Designing a nanobody against a COPA/B TPR domain-containing protein

How can a binder cover hydrophobic side chains that lie among charged ones? The site on this target, a COPA/B TPR domain-containing protein from Bilateria, is mostly helical and mixes isoleucine, leucine and phenylalanine with lysine, arginine and glutamate. Burying nonpolar surface is generally favorable, while taking water away from a charge carries a cost.

The target sequence is: MVRNAKLVGQSIIAYLQKKGYPEVALHFVKDEKTRFSLALECGNIEIALEAAKALDDKNCWEKLGEVALLQGNHQIVEMCYQRTKNFDRLSFLYLITGNLEKLRKMMKIAEIRKDMSGHYQNALYLGDVAERVRILKNCGQSE

The starting nanobody is: EVQLVESGGGLVQAGGSLRLSCVASGITISNNLMAWYRQPPGNERDWVATILDGFTFEADSVKGRFTVSRDNAKNTLYLQMNSLEPEDTATYYCWDKDNSIWGQGTLVTVSS

All structures and changes in binding described here are computed, not measured. Residues are numbered sequentially along each chain, not by an antibody scheme. Each trial edits the working design, the best nanobody so far.

1. What do L52I and G54E do together in CDR2? The modelled interaction gets much weaker. Beforehand, L52 rests against target K105 and G54 only grazes target Q82. The edits add a branch near the backbone and an acid where there was no side chain. The variant cannot be placed reliably on the target, so there are no new contacts to explain the loss.

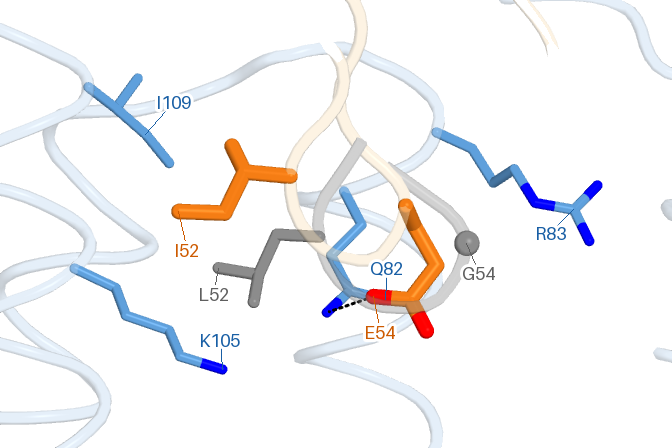
L52I and G54E are shown with old side chains in gray, new ones in orange, and target Q82, R83, K105 and I109 in blue. These views use one predicted model apiece and draw its polar contacts as dashes; the description keeps to bonds found in a majority of the models.

2. How does N31D in CDR1 fare with F55P in CDR2? The pair is predicted to be severely damaging. N31 has a backbone hydrogen bond with target K105, and F55 lies among target Q82, K85, F87, L90 and I109. No dependable arrangement emerges afterward. Proline removes the aromatic ring and constrains the backbone, a plausible cause, although N31D may contribute.

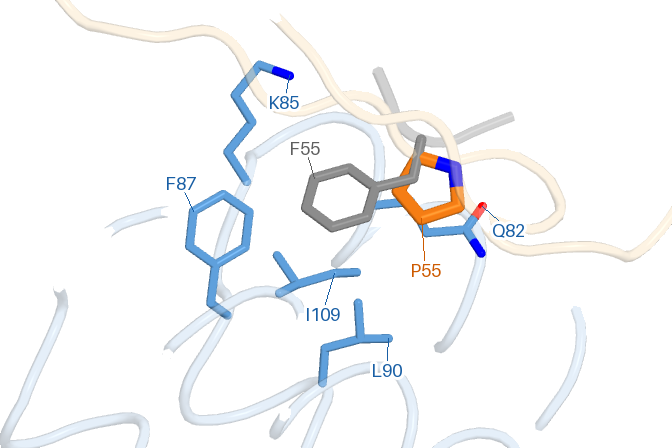
F55P is shown with target Q82, K85, F87, L90 and I109.

3. What follows from K97N in CDR3? The modelled interface improves greatly, and this becomes the working design. The lysine lies against target K108 and I112, whereas asparagine only brushes K108. Binder L33 gains contact with target K105, while binder D98 loses its salt bridge to target K108. The contacts alone do not explain the gain, but removing a positive charge beside the target's lysines probably eases repulsion.

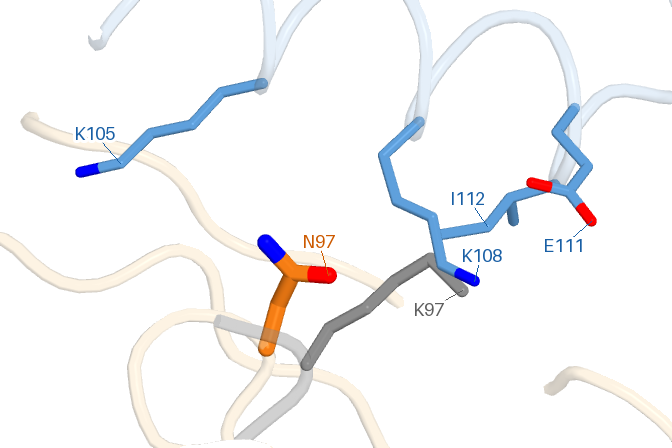
K97N is shown with target K105, K108, E111 and I112.

4. Does D53F in CDR2 change the prediction? It scores level with the working design and is not kept. Aspartate forms a salt bridge with target K102 and a hydrogen bond with Q82, but sits near the target's acidic E78. Phenylalanine instead leans on target Q82, Y94 and K102. New packing and relief from repulsion may offset the lost polar bonds.

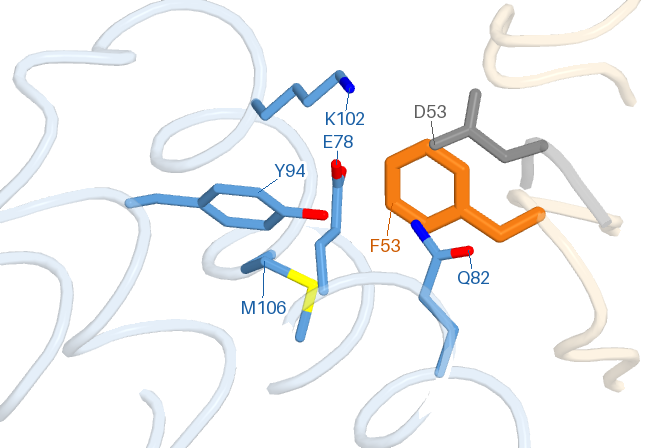
D53F is shown with target E78, Q82, Y94, K102 and M106.

5. What happens when CDR2 takes T50F and D53H? The modelled interface deteriorates sharply. T50 hardly reaches target I112, while F50 meets target F87, I109 and R113. H53 touches target K102 without aspartate's polar bonds, and binder F57 loses target I109. Since position 53 tolerates phenylalanine, crowding by F50 is a reasonable suspicion, but neither edit is tested alone.

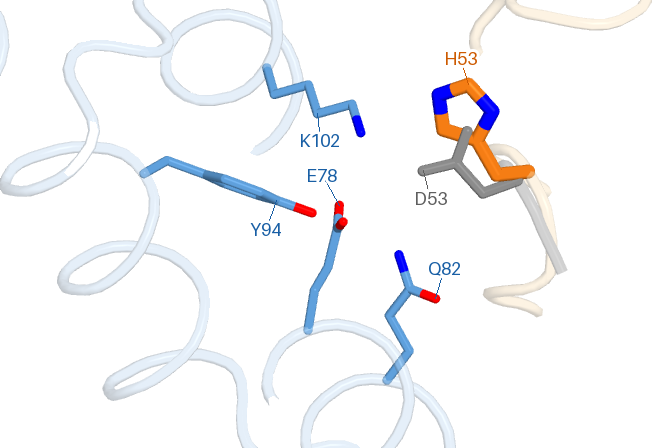
D53H is shown with target E78, Q82, Y94 and K102.

6. Where do F55M in CDR2 and N97R in CDR3 leave the design? It scores below the working design. Methionine keeps the ring's contacts with target Q82 and L90 and adds F87. Arginine makes fuller contact with target K108 than asparagine does, but brings like charges together. Repulsion would agree with trial 3, though the methionine's share is unknown.

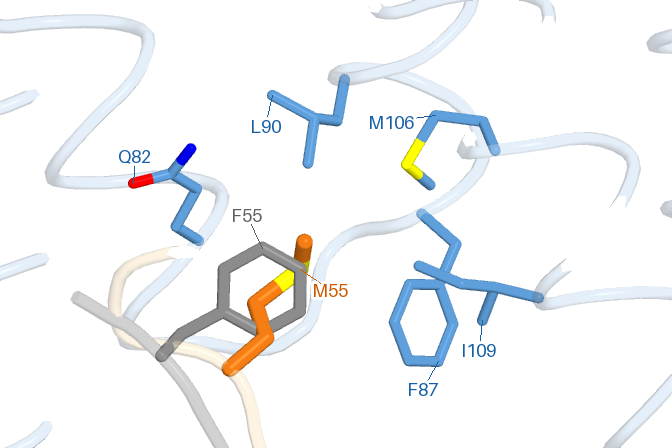
F55M is shown with target Q82, F87, L90, M106 and I109.

7. What is the effect of L33A in CDR1 with N97K in CDR3? The modelled interaction gets far weaker. Leucine spans target K105, K108 and I109, while alanine makes no lasting contact. K97 returns to target K108 and I112 and forms a salt bridge with E111, but the nanobody shifts and its D98 loses the bridge to target K105. Undoing trial 3 probably costs something, and shortening position 33 may add to it.

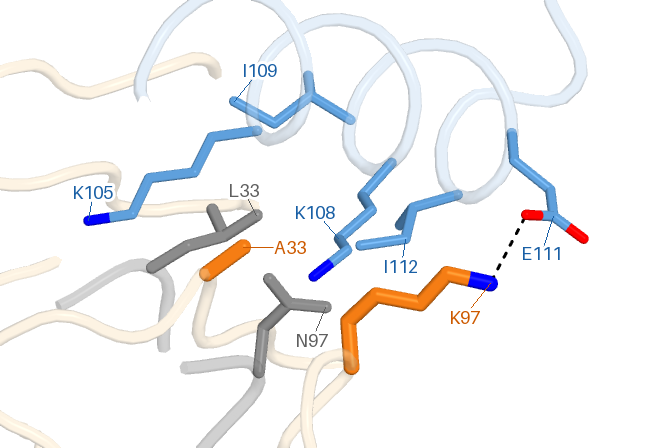
L33A and N97K are shown with target K105, K108, I109, E111 and I112.

8. How do N32V in CDR1 and F55W in CDR2 perform? Together they are predicted to be damaging. Valine loses asparagine's faint contact with target K105. Tryptophan retains target Q82 and L90, adds F87 and M106, and hydrogen-bonds to the Q82 backbone. These richer contacts do not explain the decline; a bulkier ring or an altered CDR1 may carry a hidden cost.

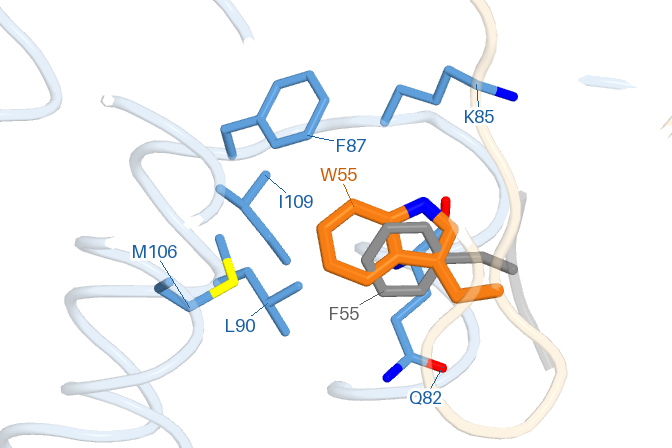
F55W is shown with target Q82, K85, F87, L90, M106 and I109.

9. What does L33N do alone in CDR1? The variant scores far below the working design. Leucine's contacts with target K105, K108 and I109 shrink to a glancing touch on K108, and binder D98 loses its salt bridge to target K105. Asparagine is similar in size but polar, which suggests that the isoleucine and the lysines' hydrocarbon stems need a nonpolar partner.

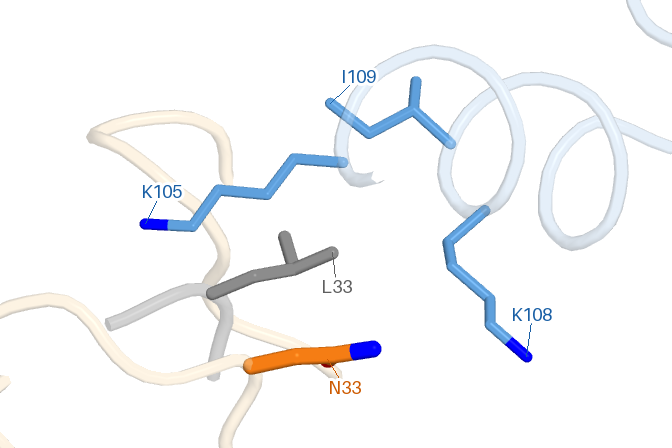
L33N is shown with target K105, K108 and I109.

10. What comes of F55N and T56W, neighbors in CDR2? The modelled interface deteriorates. Position 55 keeps target Q82 but loses L90, while position 56 retains its backbone hydrogen bond with target K85. Lost hydrophobic contact at 55 is a likely explanation, although the large tryptophan cannot be ruled out.

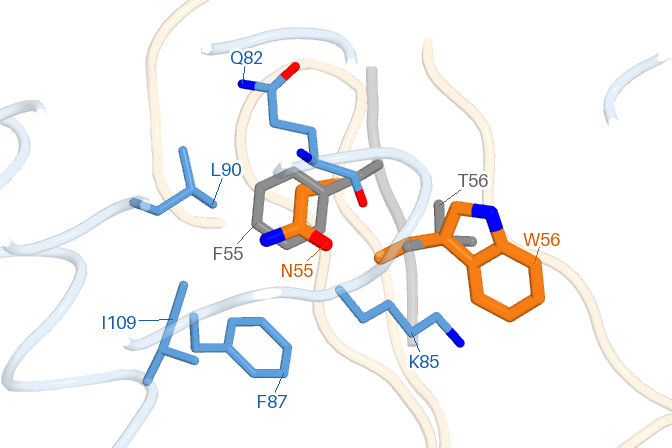
F55N and T56W are shown with target Q82, K85, F87, L90 and I109.

11. How does the design respond to T56L in CDR2 and N97D in CDR3? Its modelled interaction gets weaker. Aspartate turns a marginal contact with target K108 into a salt bridge. However, L56 lacks threonine's backbone hydrogen bond with target K85, and binder L33 loses target K108. Those losses may outweigh the new charge pair, and the two edits' effects cannot be separated.

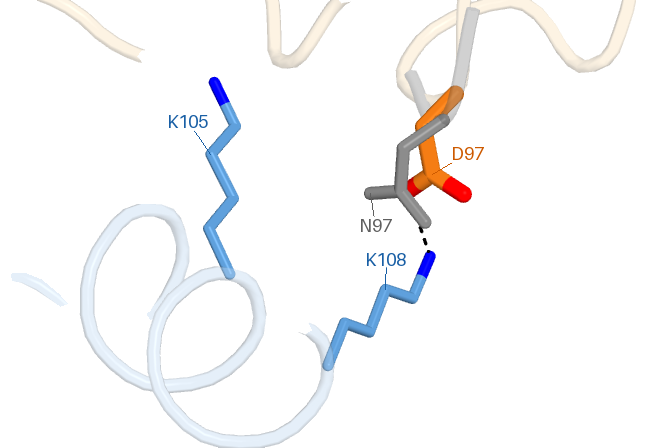
N97D is shown with target K105 and K108.

12. What about L33W alone in CDR1? It is predicted to be highly damaging. Leucine fits against target K105, K108 and I109, but with tryptophan the complex has no trustworthy geometry. Taken with L33N, this suggests that position 33 needs moderate size as well as nonpolar character.

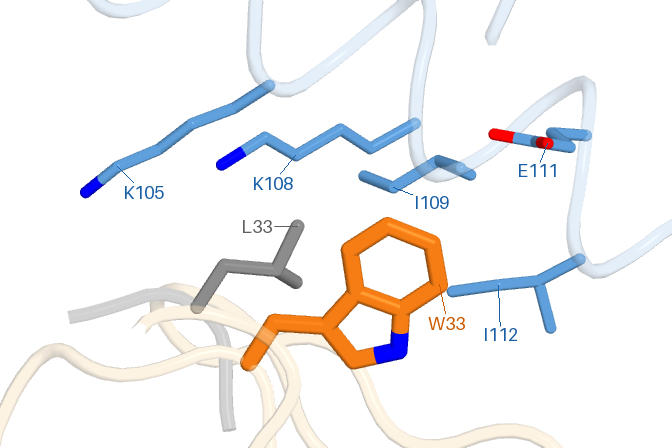
L33W is shown with target K105, K108, I109, E111 and I112.

13. What results from G54L and F57V in CDR2? The modelled interaction gets stronger, and both edits join K97N in the working design. Glycine has no consistent contact, whereas leucine reaches target M79, Q82 and R83 and has a backbone hydrogen bond with Q82. Valine keeps the ring's contact with target R113 but gives up I109. Binder W47 also reaches target R113, and binder E58 gains a salt bridge to target K85. Covering more of the helix plausibly helps, but the credit belongs to the pair.

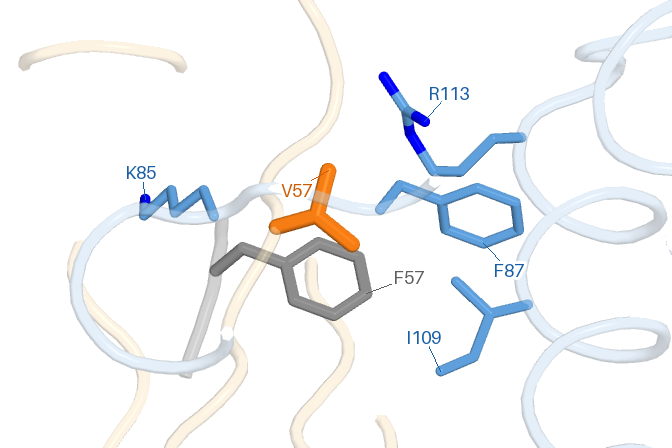
F57V is shown with target K85, F87, I109 and R113.

14. How does V57H in CDR2 compare? It is predicted to be tolerated, with no clear gain, so valine stays. Histidine lies against target R113 as valine does. Binder E58 loses its salt bridge to target K85, while binder T50 and F55 pick up target I112 and M106, respectively. These changes may roughly cancel.

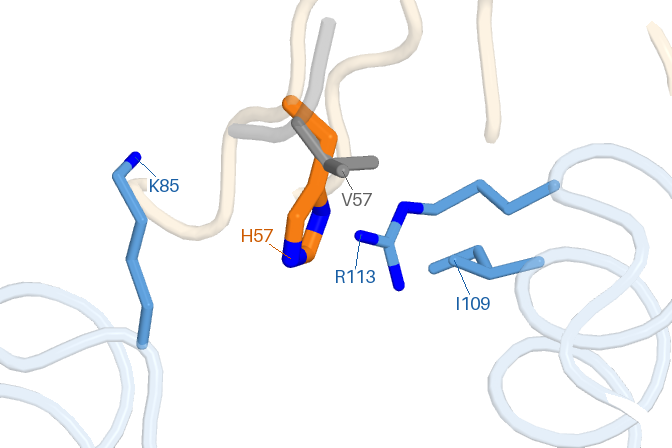
V57H is shown with target K85, I109 and R113.

15. What do F55L and V57D bring to CDR2? The modelled interaction is about as strong as before, and neither edit is kept. Leucine preserves contact with target Q82, K85 and F87, exchanging L90 and I109 for M106. Aspartate replaces valine's packing against target R113 with a salt bridge. Leucine may be an adequate hydrophobic substitute, or the bridge may compensate for it.

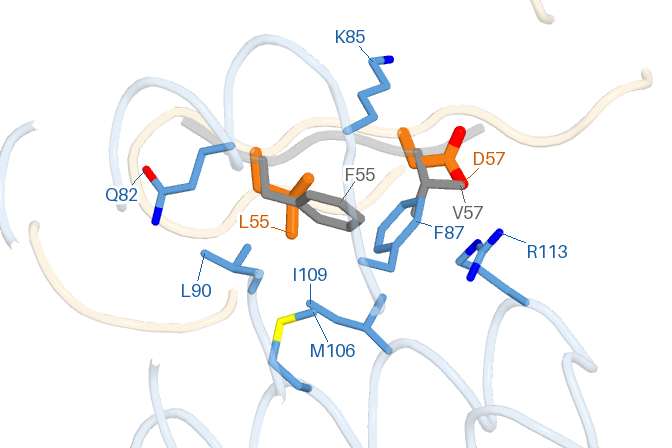
F55L and V57D are shown with target Q82, K85, F87, L90, M106, I109 and R113.

16. How does L33W in CDR1 fare alongside N97M in CDR3? The variant scores far below the working design. Tryptophan keeps target K105 and I109, leaves K108 and extends to Y94, K102 and M106. Methionine touches target K105 as well as K108. Meanwhile, binder N31 and L52 lose their hold on target K105, and binder L54 no longer rests against target Q82. The large ring probably displaces its neighbors, consistent with trial 12, though N97M may contribute.

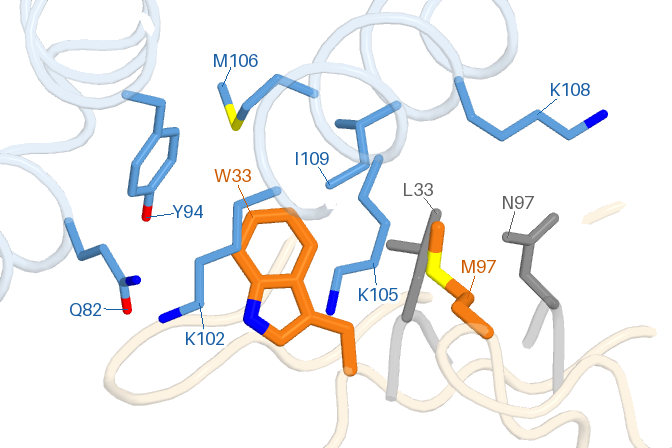
L33W and N97M are shown with target Q82, Y94, K102, K105, M106, K108 and I109.

17. What does N31H do in CDR1? The modelled interface is essentially unchanged in quality, and asparagine stays. Histidine keeps the backbone hydrogen bond with target K105, and binder W95 gains contact with target K108. A bond made through the backbone may depend little on the side chain.

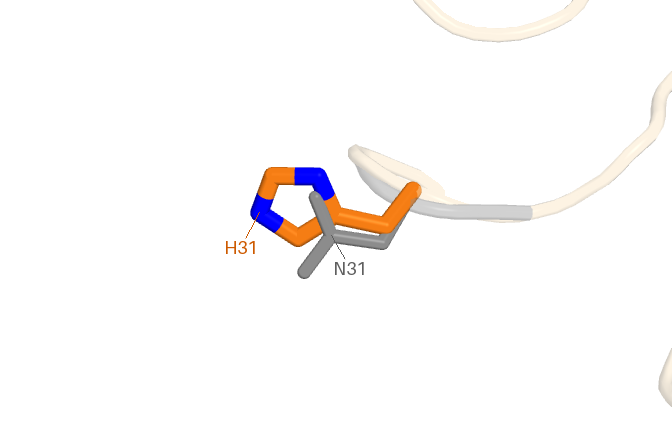
N31H is shown with no target residue near enough to draw.

The best design overall comes from trial 13 and carries G54L, F57V and K97N. It scores far above the starting nanobody, and its interface is predicted with confidence.

Its sequence is: EVQLVESGGGLVQAGGSLRLSCVASGITISNNLMAWYRQPPGNERDWVATILDLFTVEADSVKGRFTVSRDNAKNTLYLQMNSLEPEDTATYYCWDNDNSIWGQGTLVTVSS

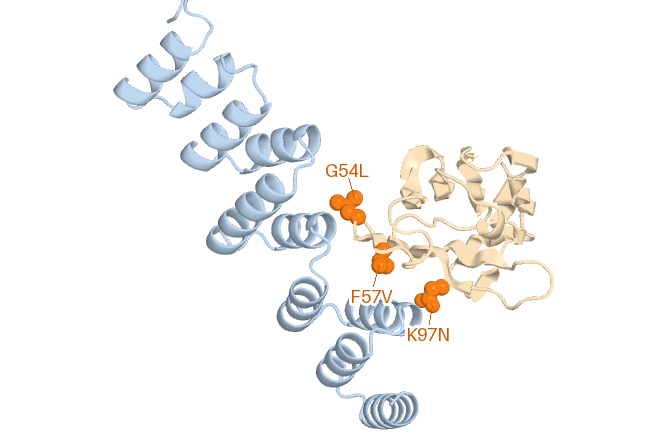
The final complex is shown with the target in pale blue, the binder in pale orange and the side chains that differ from the start as orange spheres.

What does this target want from a binder? The predictions favor a medium-sized hydrophobic side chain at binder position 33, where leucine meets target K105, K108 and I109. In CDR2 they favor L54 against target M79, Q82 and R83, together with V57, and phenylalanine or possibly leucine at 55 beside target F87. Binder L52 adds packing against target K105 and I109. At binder position 97, neutral asparagine is strongly preferred to lysine.

Around this center, the favored design pairs binder D53, E58 and D98 with target K102, K85 and K105, respectively, and keeps backbone hydrogen bonds at binder positions 31 and 56. Positions 31, 53 and 57 accept some substitutions without predicted gain.

The predictions argue against a polar or very bulky residue at binder position 33 and a positive charge at 97. Less certainly, because the evidence comes from paired edits, they disfavor alanine at 33, phenylalanine at 50, L52I with G54E, and proline, asparagine or tryptophan at 55. Extra contacts or a new salt bridge do not by themselves ensure a stronger modelled interaction.